Biochemist: The target is a YdhG-like domain-containing protein from Rhodobacterales: MAEDPDSYIADQPVAQARALRRLRNFLADRIAHAGVAVEEAMSYGMPGFRVLSGPGRGKMLLGYAGWQAHLAIYPHSGSVLAQMHAETRGMSQTNSALHVAIGDLPPEAVVDRMIQLRLQEIGRPPAP

The starting binder is an antibody Fv, numbered sequentially along each chain: VH: QVQLVQSGAEVKKPGASVKVSCKASGYTSTWFVINWVRQAPGQGLEWMGWIFPANGVTNYAQKVQGRVTMTADTSTSTAYMDLRSLRSDDTAVYYCARDRVFSSGFAADVWGQGTTVTVSS VL: DIVMTQTPLSLSVTPGQPASISCKSSQSLVDDDGNNLLYWYLQKPGQPPQLLIYKASNRFSGVPDRFSGSGSGTDFTLKISRVEAEDVGIYYCMQAREDPFTFGQGTKVEIK

A model of the two together, with the target as the first chain:
Amino acid sequence: MAEDPDSYIADQPVAQARALRRLRNFLADRIAHAGVAVEEAMSYGMPGFRVLSGPGRGKMLLGYAGWQAHLAIYPHSGSVLAQMHAETRGMSQTNSALHVAIGDLPPEAVVDRMIQLRLQEIGRPPAP
Amino acid sequence: QVQLVQSGAEVKKPGASVKVSCKASGYTSTWFVINWVRQAPGQGLEWMGWIFPANGVTNYAQKVQGRVTMTADTSTSTAYMDLRSLRSDDTAVYYCARDRVFSSGFAADVWGQGTTVTVSS
Amino acid sequence: DIVMTQTPLSLSVTPGQPASISCKSSQSLVDDDGNNLLYWYLQKPGQPPQLLIYKASNRFSGVPDRFSGSGSGTDFTLKISRVEAEDVGIYYCMQAREDPFTFGQGTKVEIK
């Protein structure tokens, strides 16, 4: 298993690796725009961004991965994409993953909304 | 080659302020945190805080909260640590350090050379 | 604050012999992903610290394989299988599990 995001990306086929570098930079830029400090991390064998301070410190904000036919963005939640049907209309997805064609980027507004909703979720105190 | 180059030594009187700079060169990554760590003479290492230069978010150790301000200028790749209301026990070597990917704040693979700050009356 | 306790505080080692440094934390350093957020640094005389081990057991790039880290939870160990002259300095463990990040008091390693 890859130990870091750079190794994960380097182990992908050439087309996926290039697309993943673009996706990583894009996601990082939107996270910085949202005013969140994060570090890159591996979680469940996939690269992503973990919150460094404030509510939700230590939680994964977003993850991403390369697959045979697409890339995926993970809000690390079964609830975030369920709240975004209007924004993701026509996009391939599961309950926990937004799919992106290899070589494409999602709209900024979709990622910004995903980040907003995930931040709201991880800033909540744990339920008793 | 990634390098962090810090500003030169400072001698200050109690009650003054000091601003240490930390300039990055040879960077190929746009994604990092800059930590500040100090070491009093003959003592161990003490973490002071970090800054996330991309958006200016900071995290300060409680011991220095209220006396420290960390800033970054992305156009010059320079981070700054401003410590106010100096006391004699602030005498130390101050280091900046860049964090490596997938570590919370201190898998720091690149360190500045250190800046000696001496506070004496 | 998480207190980090190193033992011993000083080692004097014959070249080629092993060395072992213990680091204990006052709280678990395990994160939600099962990683131990424990780091080992070496500060050679007159130099800034340098990273040896990240996340308890992972050797940083360029660090000789005679260095190894182990342990989990609250108990961690750095081992040097054969101490060499360039290994002299002060070894620090450090936790990044919660704010503030804290270091052990250091272990000075010298050659007899």
């Amino acid at each position: 298993m890859a130990e870091d995001p750079d190794s994960y990306i380097a182990d992908q086929p050439v087309a996926q690796a290039r697309a993943l570098r673009r996706l990583r930079n894009f996601l990082a830029d939107r996270i910085a725009h949202a005013g969140v400090a994060v570090e890159e991390a591996m979680s469940y064998g996939m690269p992503g961004f973990r919150v460094l301070s404030g509510p939700g410190r230590g939680k994964m904000l977003l993850g991403y991965a390369g697959w045979q036919a697409h890339l995926a963005i993970y809000p690390h939640s079964g609830s975030v994409l369920a709240q975004m049907h209007a924004e993701t209309r026509g996009m391939s997805q599961t309950n926990s993953a937004l799919h992106v064609a290899i070589g494409d980027l999602p709209p900024e507004a979709v990622v910004d909304r995903m980040i907003q909703l995930r931040l709201q979720e991880i800033g909540r105190p744990p339920a008793p | 080659q990634v390098q962090l180059v810090q500003s030169g030594a400072e001698v200050k009187k109690p009650g003054a302020s000091v601003k240490v700079s930390c300039k990055a060169s040879g960077y190929t990554s746009t994604w990092f945190v800059i930590n500040w760590v100090r070491q009093a003479p003959g003592q161990g290492l003490e973490w002071m805080g970090w800054i996330f230069p991309a958006n200016g978010v900071t995290n300060y150790a409680q011991k220095v909260q209220g006396r420290v301000t960390m800033t970054a200028d992305t156009s010059t790749s320079t981070a700054y640590m401003d410590l106010r209301s100096l006391r004699s026990d602030d005498t130390a070597v101050y280091y900046c350090a860049r964090d490596r990917v997938f570590s919370s704040g201190f898998a720091a693979d690149v360190w500045g050379q250190g800046t000696t700050v001496t506070v004496s009356s | 604050d998480i207190v980090m306790t190193q033992t011993p505080l000083s080692l004097s080692v014959t070249p080629g012999q092993p060395a072992s440094i213990s680091c204990k934390s006052s709280q678990s350093l395990v994160d939600d992903d099962g990683n131990n957020l424990l780091y080992w640094y070496l500060q050679k005389p007159g130099q800034p610290p340098q990273l040896l081990i990240y996340k308890a057991s992972n050797r940083f790039s360029g660090v000789p394989d005679r260095f190894s880290g182990s342990g989990s939870g609250t108990d961690f160990t750095l081992k040097i299988s054969r101490v060499e002259a360039e290994d002299v300095g002060i070894y620090y463990c450090m936790q990044a599990r919660e704010d503030p990040f804290t270091f052990g008091q250091g272990t000075k390693v010298e050659i007899k």

Which part of the target are we discussing?

Structural biologist: The site includes helical Asp6, Arg24 and Ala28, strand residues Val38 to Glu40 and Arg50, and loops carrying Ala37, Leu52, Ser53 and Arg57. All structures and changes in binding here are predicted, not measured.

Biochemist: If we swap in heavy-chain p.Val57Asn, does the binder hold on any differently?

Structural biologist: Yes, it is predicted to lose hold. This CDR-H2 replacement trades a hydrophobic side chain for an amide, but neither version has a reliable placement on the target, so contacts cannot explain the result. The starting design remains the current lead.

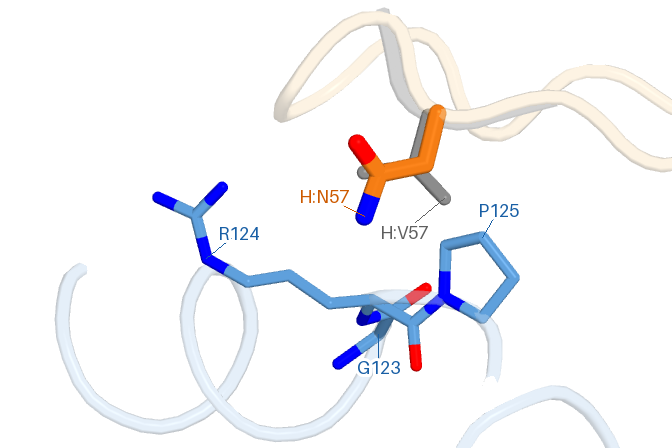
Heavy-chain p.Val57Asn, overlaid on the variant's pose, with the old side chain gray, the new one orange and target Gly123, Arg124 and Pro125 blue. Throughout, dashed lines are the polar contacts of just the one model drawn; only those that persist from model to model count as bonds in the text.

Biochemist: Characterise the effect of light-chain p.Arg97Trp + p.Asp99Tyr.

Structural biologist: Unfavourable: predicted binding suffers. Two charged CDR-L3 residues become aromatic, and the binder's position is still uncertain. The pair is dropped.

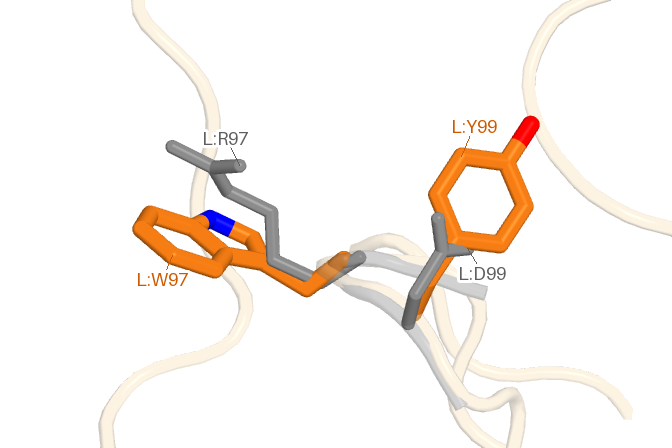
Light-chain p.Arg97Trp + p.Asp99Tyr in overlay, with no target residue near enough to draw.

Biochemist: Is light-chain p.Asp31Lys better, worse or a tie?

Structural biologist: Worse, by prediction. It reverses a charge in CDR-L1, with no dependable interface to show why that hurts. Aspartate stays.

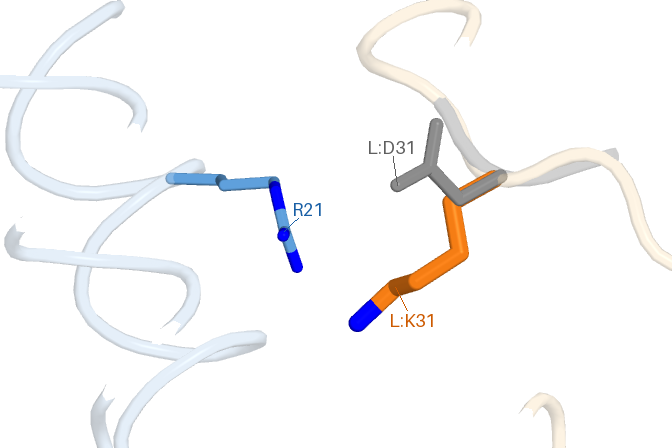
Light-chain p.Asp31Lys in overlay, near target Arg21.

Biochemist: Is heavy-chain p.Ser103Lys likely to make the binder stickier?

Structural biologist: Yes, it is predicted to be stickier, and the binder now takes a defined position. The CDR-H3 lysine makes no consistent target contact, so the cause is unclear, although a positive charge might suit the site's acidic residues. This becomes the current lead.

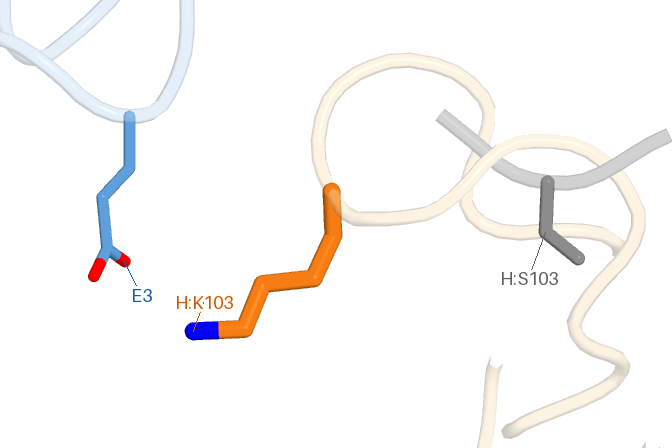
Heavy-chain p.Ser103Lys in overlay, near target Glu3.

Biochemist: Up, down or flat for heavy-chain p.Trp31Tyr + p.Phe102Leu + p.Phe106Tyr?

Structural biologist: Predicted binding goes sharply down. In the current lead, heavy-chain Trp31 in CDR-H1 rests against target Ala28 and Val38. In CDR-H3, Phe102 lies against target Asp4, while Phe106 has no regular partner. The variant loses its defined position and is discarded. Smaller side chains at 31 and 102 may cover the surface less well, but no replacement can be singled out.

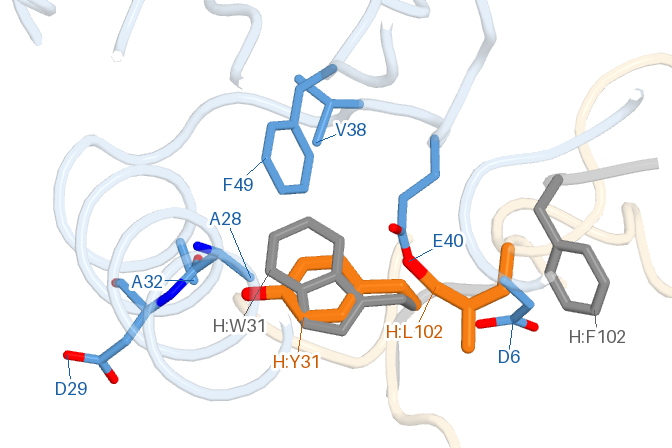
Heavy-chain p.Trp31Tyr + p.Phe102Leu, with target residues including Asp6, Ala28, Val38 and Phe49.

Biochemist: Does heavy-chain p.Val101Gly + light-chain p.Arg97Leu + light-chain p.Asp99Glu change the hold?

Structural biologist: Yes, the modelled hold is far weaker. Beforehand, heavy-chain Val101 sits against target Glu39, while target Arg57 forms a hydrogen bond with the light-chain Arg97 backbone and a salt bridge with light-chain Asp99. Afterwards, no clear arrangement emerges. Glycine removes a side chain and loosens the backbone, and glutamate holds its charge farther out, but any of the three could be responsible. None is kept.

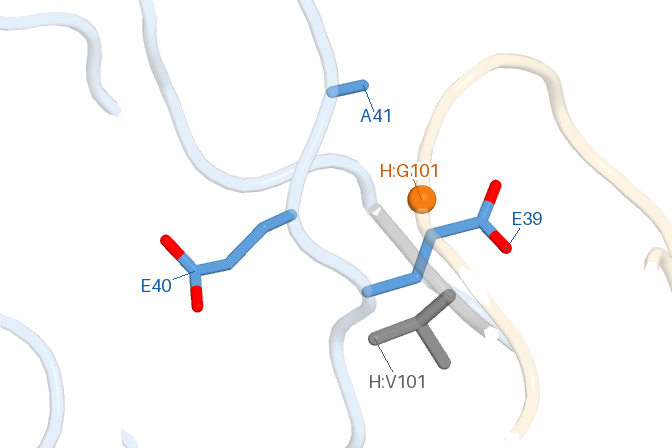
Heavy-chain p.Val101Gly beside target Glu39, Glu40 and Ala41.

Biochemist: How would you characterise heavy-chain p.Val33Ala + light-chain p.Glu98Tyr?

Structural biologist: Strongly unfavourable for predicted binding. Heavy-chain Val33 only grazes target Leu52, as light-chain Glu98 does target Arg57, yet the variant cannot be placed reliably. Such marginal contacts do not explain so large a loss. The current lead stands.

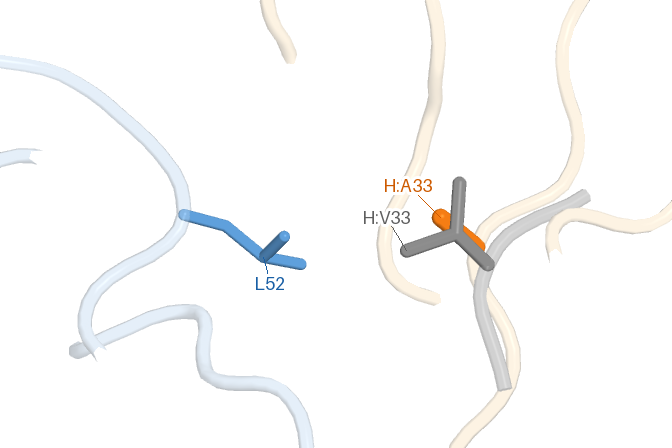
Heavy-chain p.Val33Ala beside target Leu52.

Biochemist: Better, worse or a tie for heavy-chain p.Trp50Gln + p.Phe106Met?

Structural biologist: Far worse, as computed. Heavy-chain Trp50 in CDR-H2 lies across target Ala37, Leu52 and Ser53, whereas heavy-chain Phe106 has no persistent contact. With both replaced, the interface becomes uncertain, and we keep neither. Glutamine probably cannot supply tryptophan's broad, flat surface, though this trial does not isolate it.

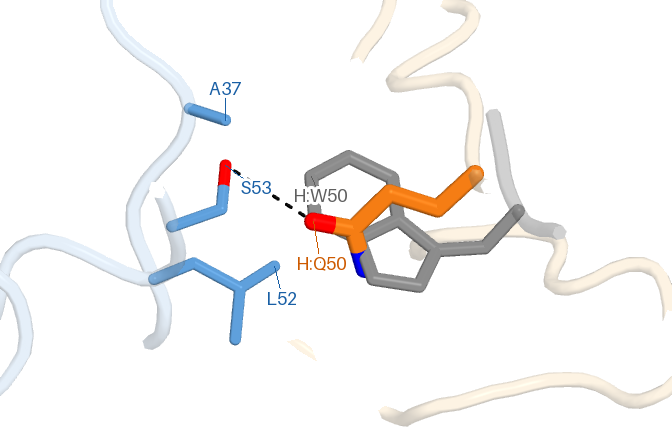
Heavy-chain p.Trp50Gln with target Ala37, Leu52 and Ser53.

Biochemist: Would light-chain p.Phe101Leu make it stickier?

Structural biologist: No, it is expected to be much less sticky. This CDR-L3 phenylalanine merely brushes target Arg57, but with leucine the binder has no settled position. The ring may support the surrounding loops, an inference the target contacts cannot confirm. Phenylalanine stays.

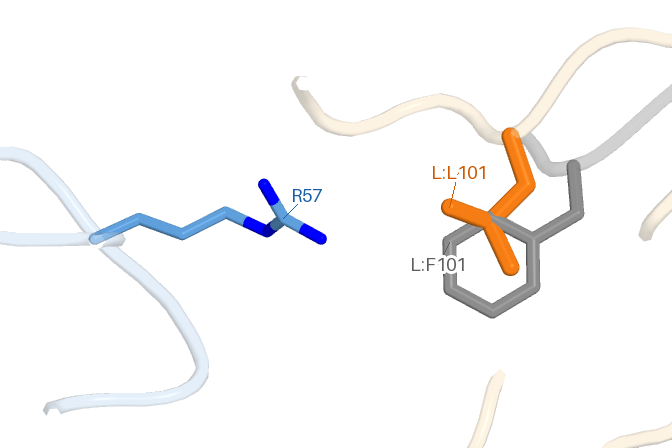
Light-chain p.Phe101Leu beside target Arg57.

Biochemist: Does light-chain p.Asp99Tyr alone send binding up, down or flat?

Structural biologist: Up, by a large predicted margin, making it the current lead. Aspartate forms a salt bridge with target Arg57; tyrosine instead lies against that arginine and hydrogen-bonds to the backbone of target Leu52. Its ring and hydroxyl apparently outweigh the lost charge pairing, even though light-chain Asp33 also loses its salt bridge to target Arg50. The same replacement fares poorly in the second trial, alongside light-chain p.Arg97Trp and without heavy-chain Lys103, so context matters.

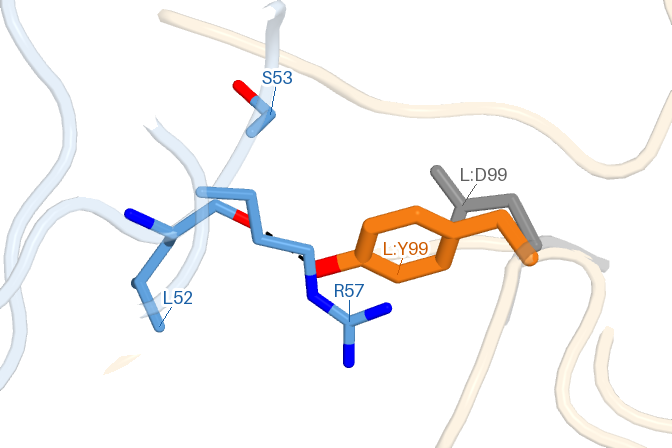
Light-chain p.Asp99Tyr with target Leu52, Ser53 and Arg57.

Biochemist: With heavy-chain p.Trp50His + heavy-chain p.Val101His + light-chain p.Tyr99Trp, does it hold on differently?

Structural biologist: Yes, it loses much of its predicted hold. In the current lead, heavy-chain Trp50 covers target Ala37, Leu52 and Ser53, heavy-chain Val101 skims target Glu40, and light-chain Tyr99 bonds to the target backbone. The variant has no trustworthy placement and is set aside. Histidine offers less surface at 50 and tryptophan lacks the hydroxyl at 99, but the effects cannot be separated.

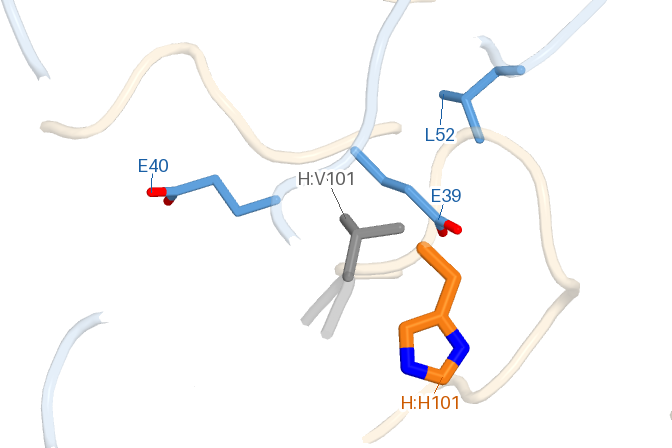
Heavy-chain p.Val101His, overlaid on the earlier pose, with target Glu39, Glu40 and Leu52.

Biochemist: Characterise heavy-chain p.Ser104His.

Structural biologist: Neutral: predicted binding is about the same. This CDR-H3 serine hydrogen-bonds to target Glu39 and Arg50. Histidine gives up Glu39 but keeps the bond to Arg50 and also leans against it, plausibly an even trade. The current lead keeps serine.

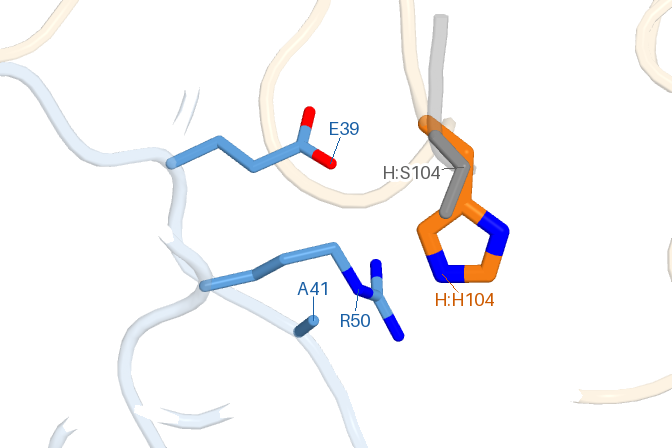
Heavy-chain p.Ser104His with target Glu39, Ala41 and Arg50.

Biochemist: How would you tag heavy-chain p.Val101Leu + p.Phe102Arg: better, worse or tie?

Structural biologist: Better, in the prediction. Where valine just reaches target Glu40, the longer leucine fits against target Glu39 and Leu52. Arginine exchanges phenylalanine's contact with target Asp4 for salt bridges to target Asp6 and Glu40, a sensible match for an acidic patch despite possible repulsion from target Arg24.

Elsewhere, light-chain Asp33 regains its salt bridge to target Arg50, light-chain Asp32 loses its bridge to target Lys59, and heavy-chain Phe52 leaves target Val38. Both replacements enter the current lead, their individual shares unknown.

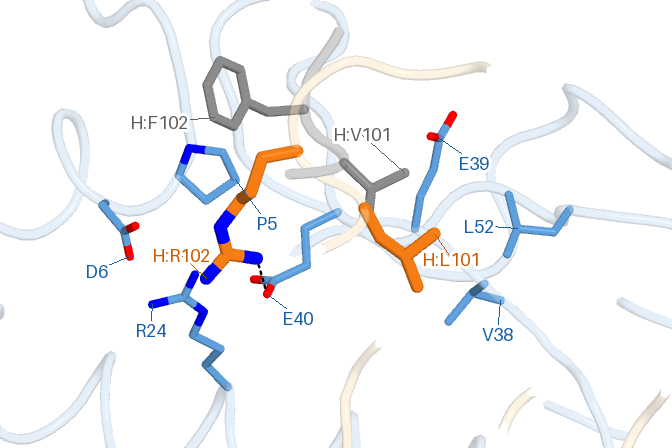
Heavy-chain p.Val101Leu + p.Phe102Arg, with target residues including Asp6, Arg24, Glu39, Glu40 and Leu52.

Biochemist: Is light-chain p.Tyr99Asp likely to make it stickier?

Structural biologist: No, it is modelled as far less sticky. Aspartate restores the salt bridge with target Arg57, and light-chain Arg97 no longer sits close to that like charge. However, tyrosine's hydrogen bond to the target Leu52 backbone disappears, along with its packing against target Ser53 and Arg57. Those seem worth more in this setting, and tyrosine stays.

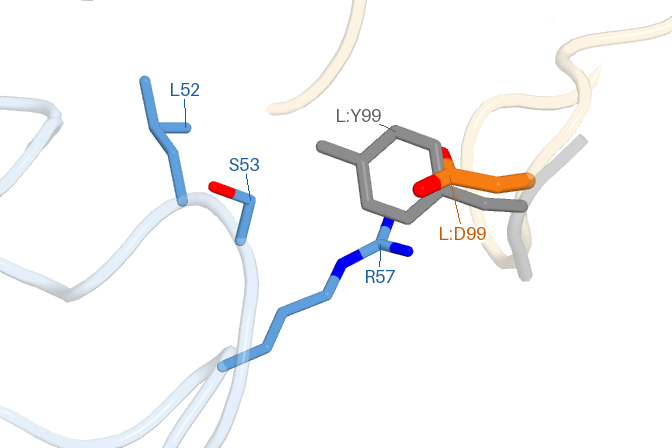
Light-chain p.Tyr99Asp with target Leu52, Ser53 and Arg57.

Biochemist: Up, down or flat for heavy-chain p.Val33Leu + heavy-chain p.Arg100Asn + light-chain p.Tyr99Asp?

Structural biologist: Computed binding goes up, and all three enter the current lead. Heavy-chain Leu33 presses against target Leu52, which valine hardly reaches. Heavy-chain position 100 has no stable target contact before or after. Light-chain Asp99 again forfeits tyrosine's hydrogen bond, but now lies against target Arg57 as well as pairing with its charge.

Heavy-chain Phe52, Asn59 and Phe106 gain contacts with target Val36, Ser53 and Leu52, respectively, while heavy-chain Ser104 loses its bond to target Arg50. Since the aspartate alone is harmful in the same background, the heavy-chain pair appears to more than compensate, perhaps by reseating the interface. We cannot divide the credit between them.

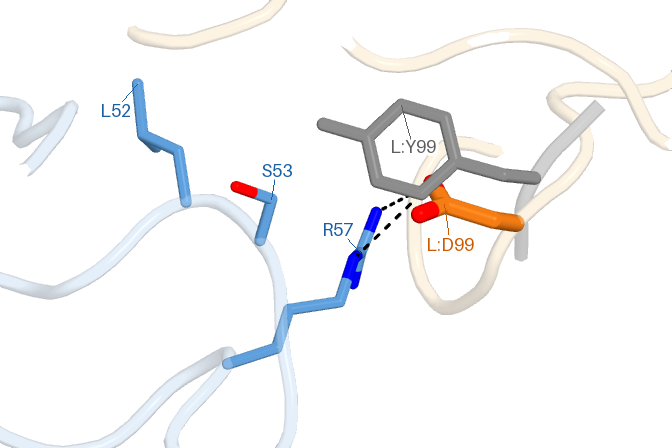
Light-chain p.Tyr99Asp in the combined variant, with target Leu52, Ser53 and Arg57.

Biochemist: If we swap in heavy-chain p.Arg102His, is the hold any different?

Structural biologist: Yes, the predicted hold weakens. Arginine's salt bridges to target Asp6 and Glu40 vanish, histidine finds no lasting partner, and heavy-chain Phe52 loses contact with target Val36. Shorter and mostly uncharged, histidine probably lacks both the reach and the charge for this patch. Arginine stays.

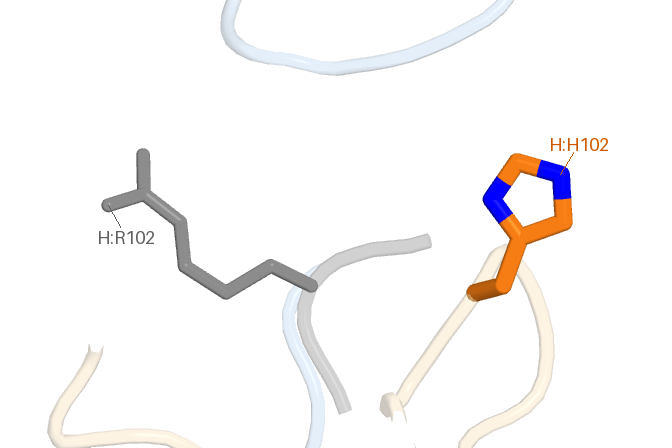
Heavy-chain p.Arg102His in overlay, with no target residue near enough to draw.

Biochemist: What is the effect of heavy-chain p.Leu101Pro + p.Arg102Phe + p.Lys103Ser?

Structural biologist: Very unfavourable: predicted binding suffers badly. In the current lead, heavy-chain Leu101 contacts target Glu39 and Leu52 and shares a backbone-to-backbone hydrogen bond with target Glu40. Heavy-chain Arg102 supplies its salt bridges, and neighbouring Lys103 grazes target Asp4. The variant has no clear position and is dropped. Proline could disrupt the backbone pairing, while the other replacements remove positive charge near acidic residues; any may contribute.

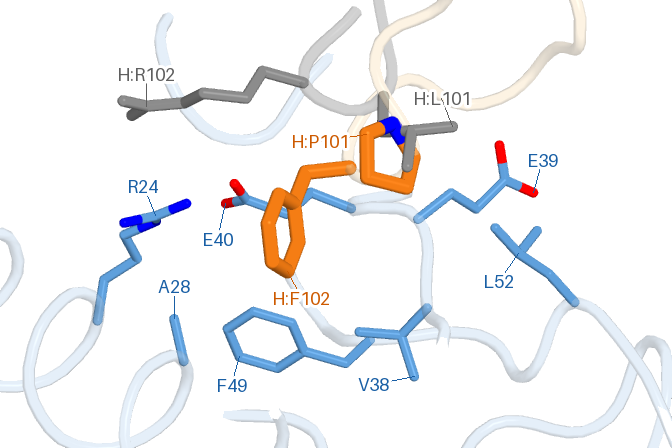
Heavy-chain p.Leu101Pro + p.Arg102Phe, overlaid on the earlier pose, with target residues including Arg24, Glu39, Glu40 and Leu52.

Biochemist: Which design is best overall?

Structural biologist: The one carrying heavy-chain p.Val33Leu + p.Arg100Asn + p.Val101Leu + p.Phe102Arg + p.Ser103Lys, with the original light-chain sequence. It is predicted to bind far better than the start, with a confidently modelled interface: VH: QVQLVQSGAEVKKPGASVKVSCKASGYTSTWFLINWVRQAPGQGLEWMGWIFPANGVTNYAQKVQGRVTMTADTSTSTAYMDLRSLRSDDTAVYYCARDNLRKSGFAADVWGQGTTVTVSS VL: DIVMTQTPLSLSVTPGQPASISCKSSQSLVDDDGNNLLYWYLQKPGQPPQLLIYKASNRFSGVPDRFSGSGSGTDFTLKISRVEAEDVGIYYCMQAREDPFTFGQGTKVEIK

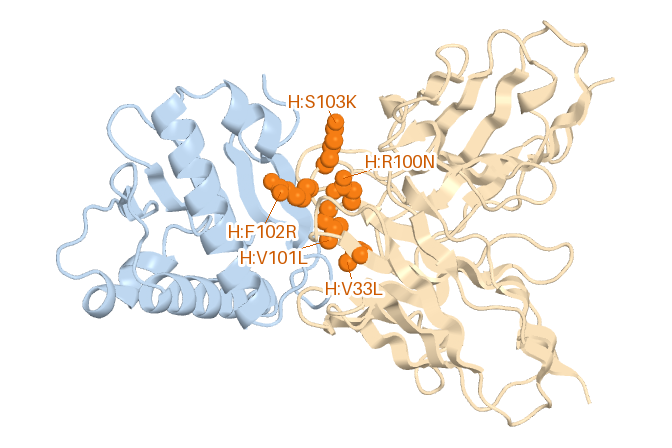
The final complex, with the target pale blue, the binder pale orange and side chains that differ from the start as orange spheres.

Biochemist: What does this target want from a binder?

Structural biologist: The predictions favour a hydrophobic centre flanked by matched charges. Target Leu52 is surrounded by heavy-chain Leu33, Trp50, Leu101 and Phe106, suggesting a preference for leucines and broad rings there. Heavy-chain Trp31 covers target Ala28, Val38 and Phe49, while heavy-chain Phe52 and Val57 meet the loop around target Ala37. Heavy-chain Asn55 and the Leu101 backbone add hydrogen bonds to the target backbone.

For charge, they favour a long, positive side chain at heavy-chain 102, facing target Asp6 and Glu40, and lysine at 103, though its role is unclear. Light-chain Asp32, Asp33 and Asp99 pair with target Lys59, Arg50 and Arg57, respectively. Light-chain 99 depends on context: tyrosine wins the single-replacement comparisons, yet the best design has aspartate alongside heavy-chain Leu33 and Asn100.

The predictions argue against histidine at heavy-chain 102 and leucine at light-chain 101. On the weaker evidence of combined replacements, they also discourage shrinking heavy-chain Trp31 or Trp50, or putting glycine or proline at heavy-chain 101.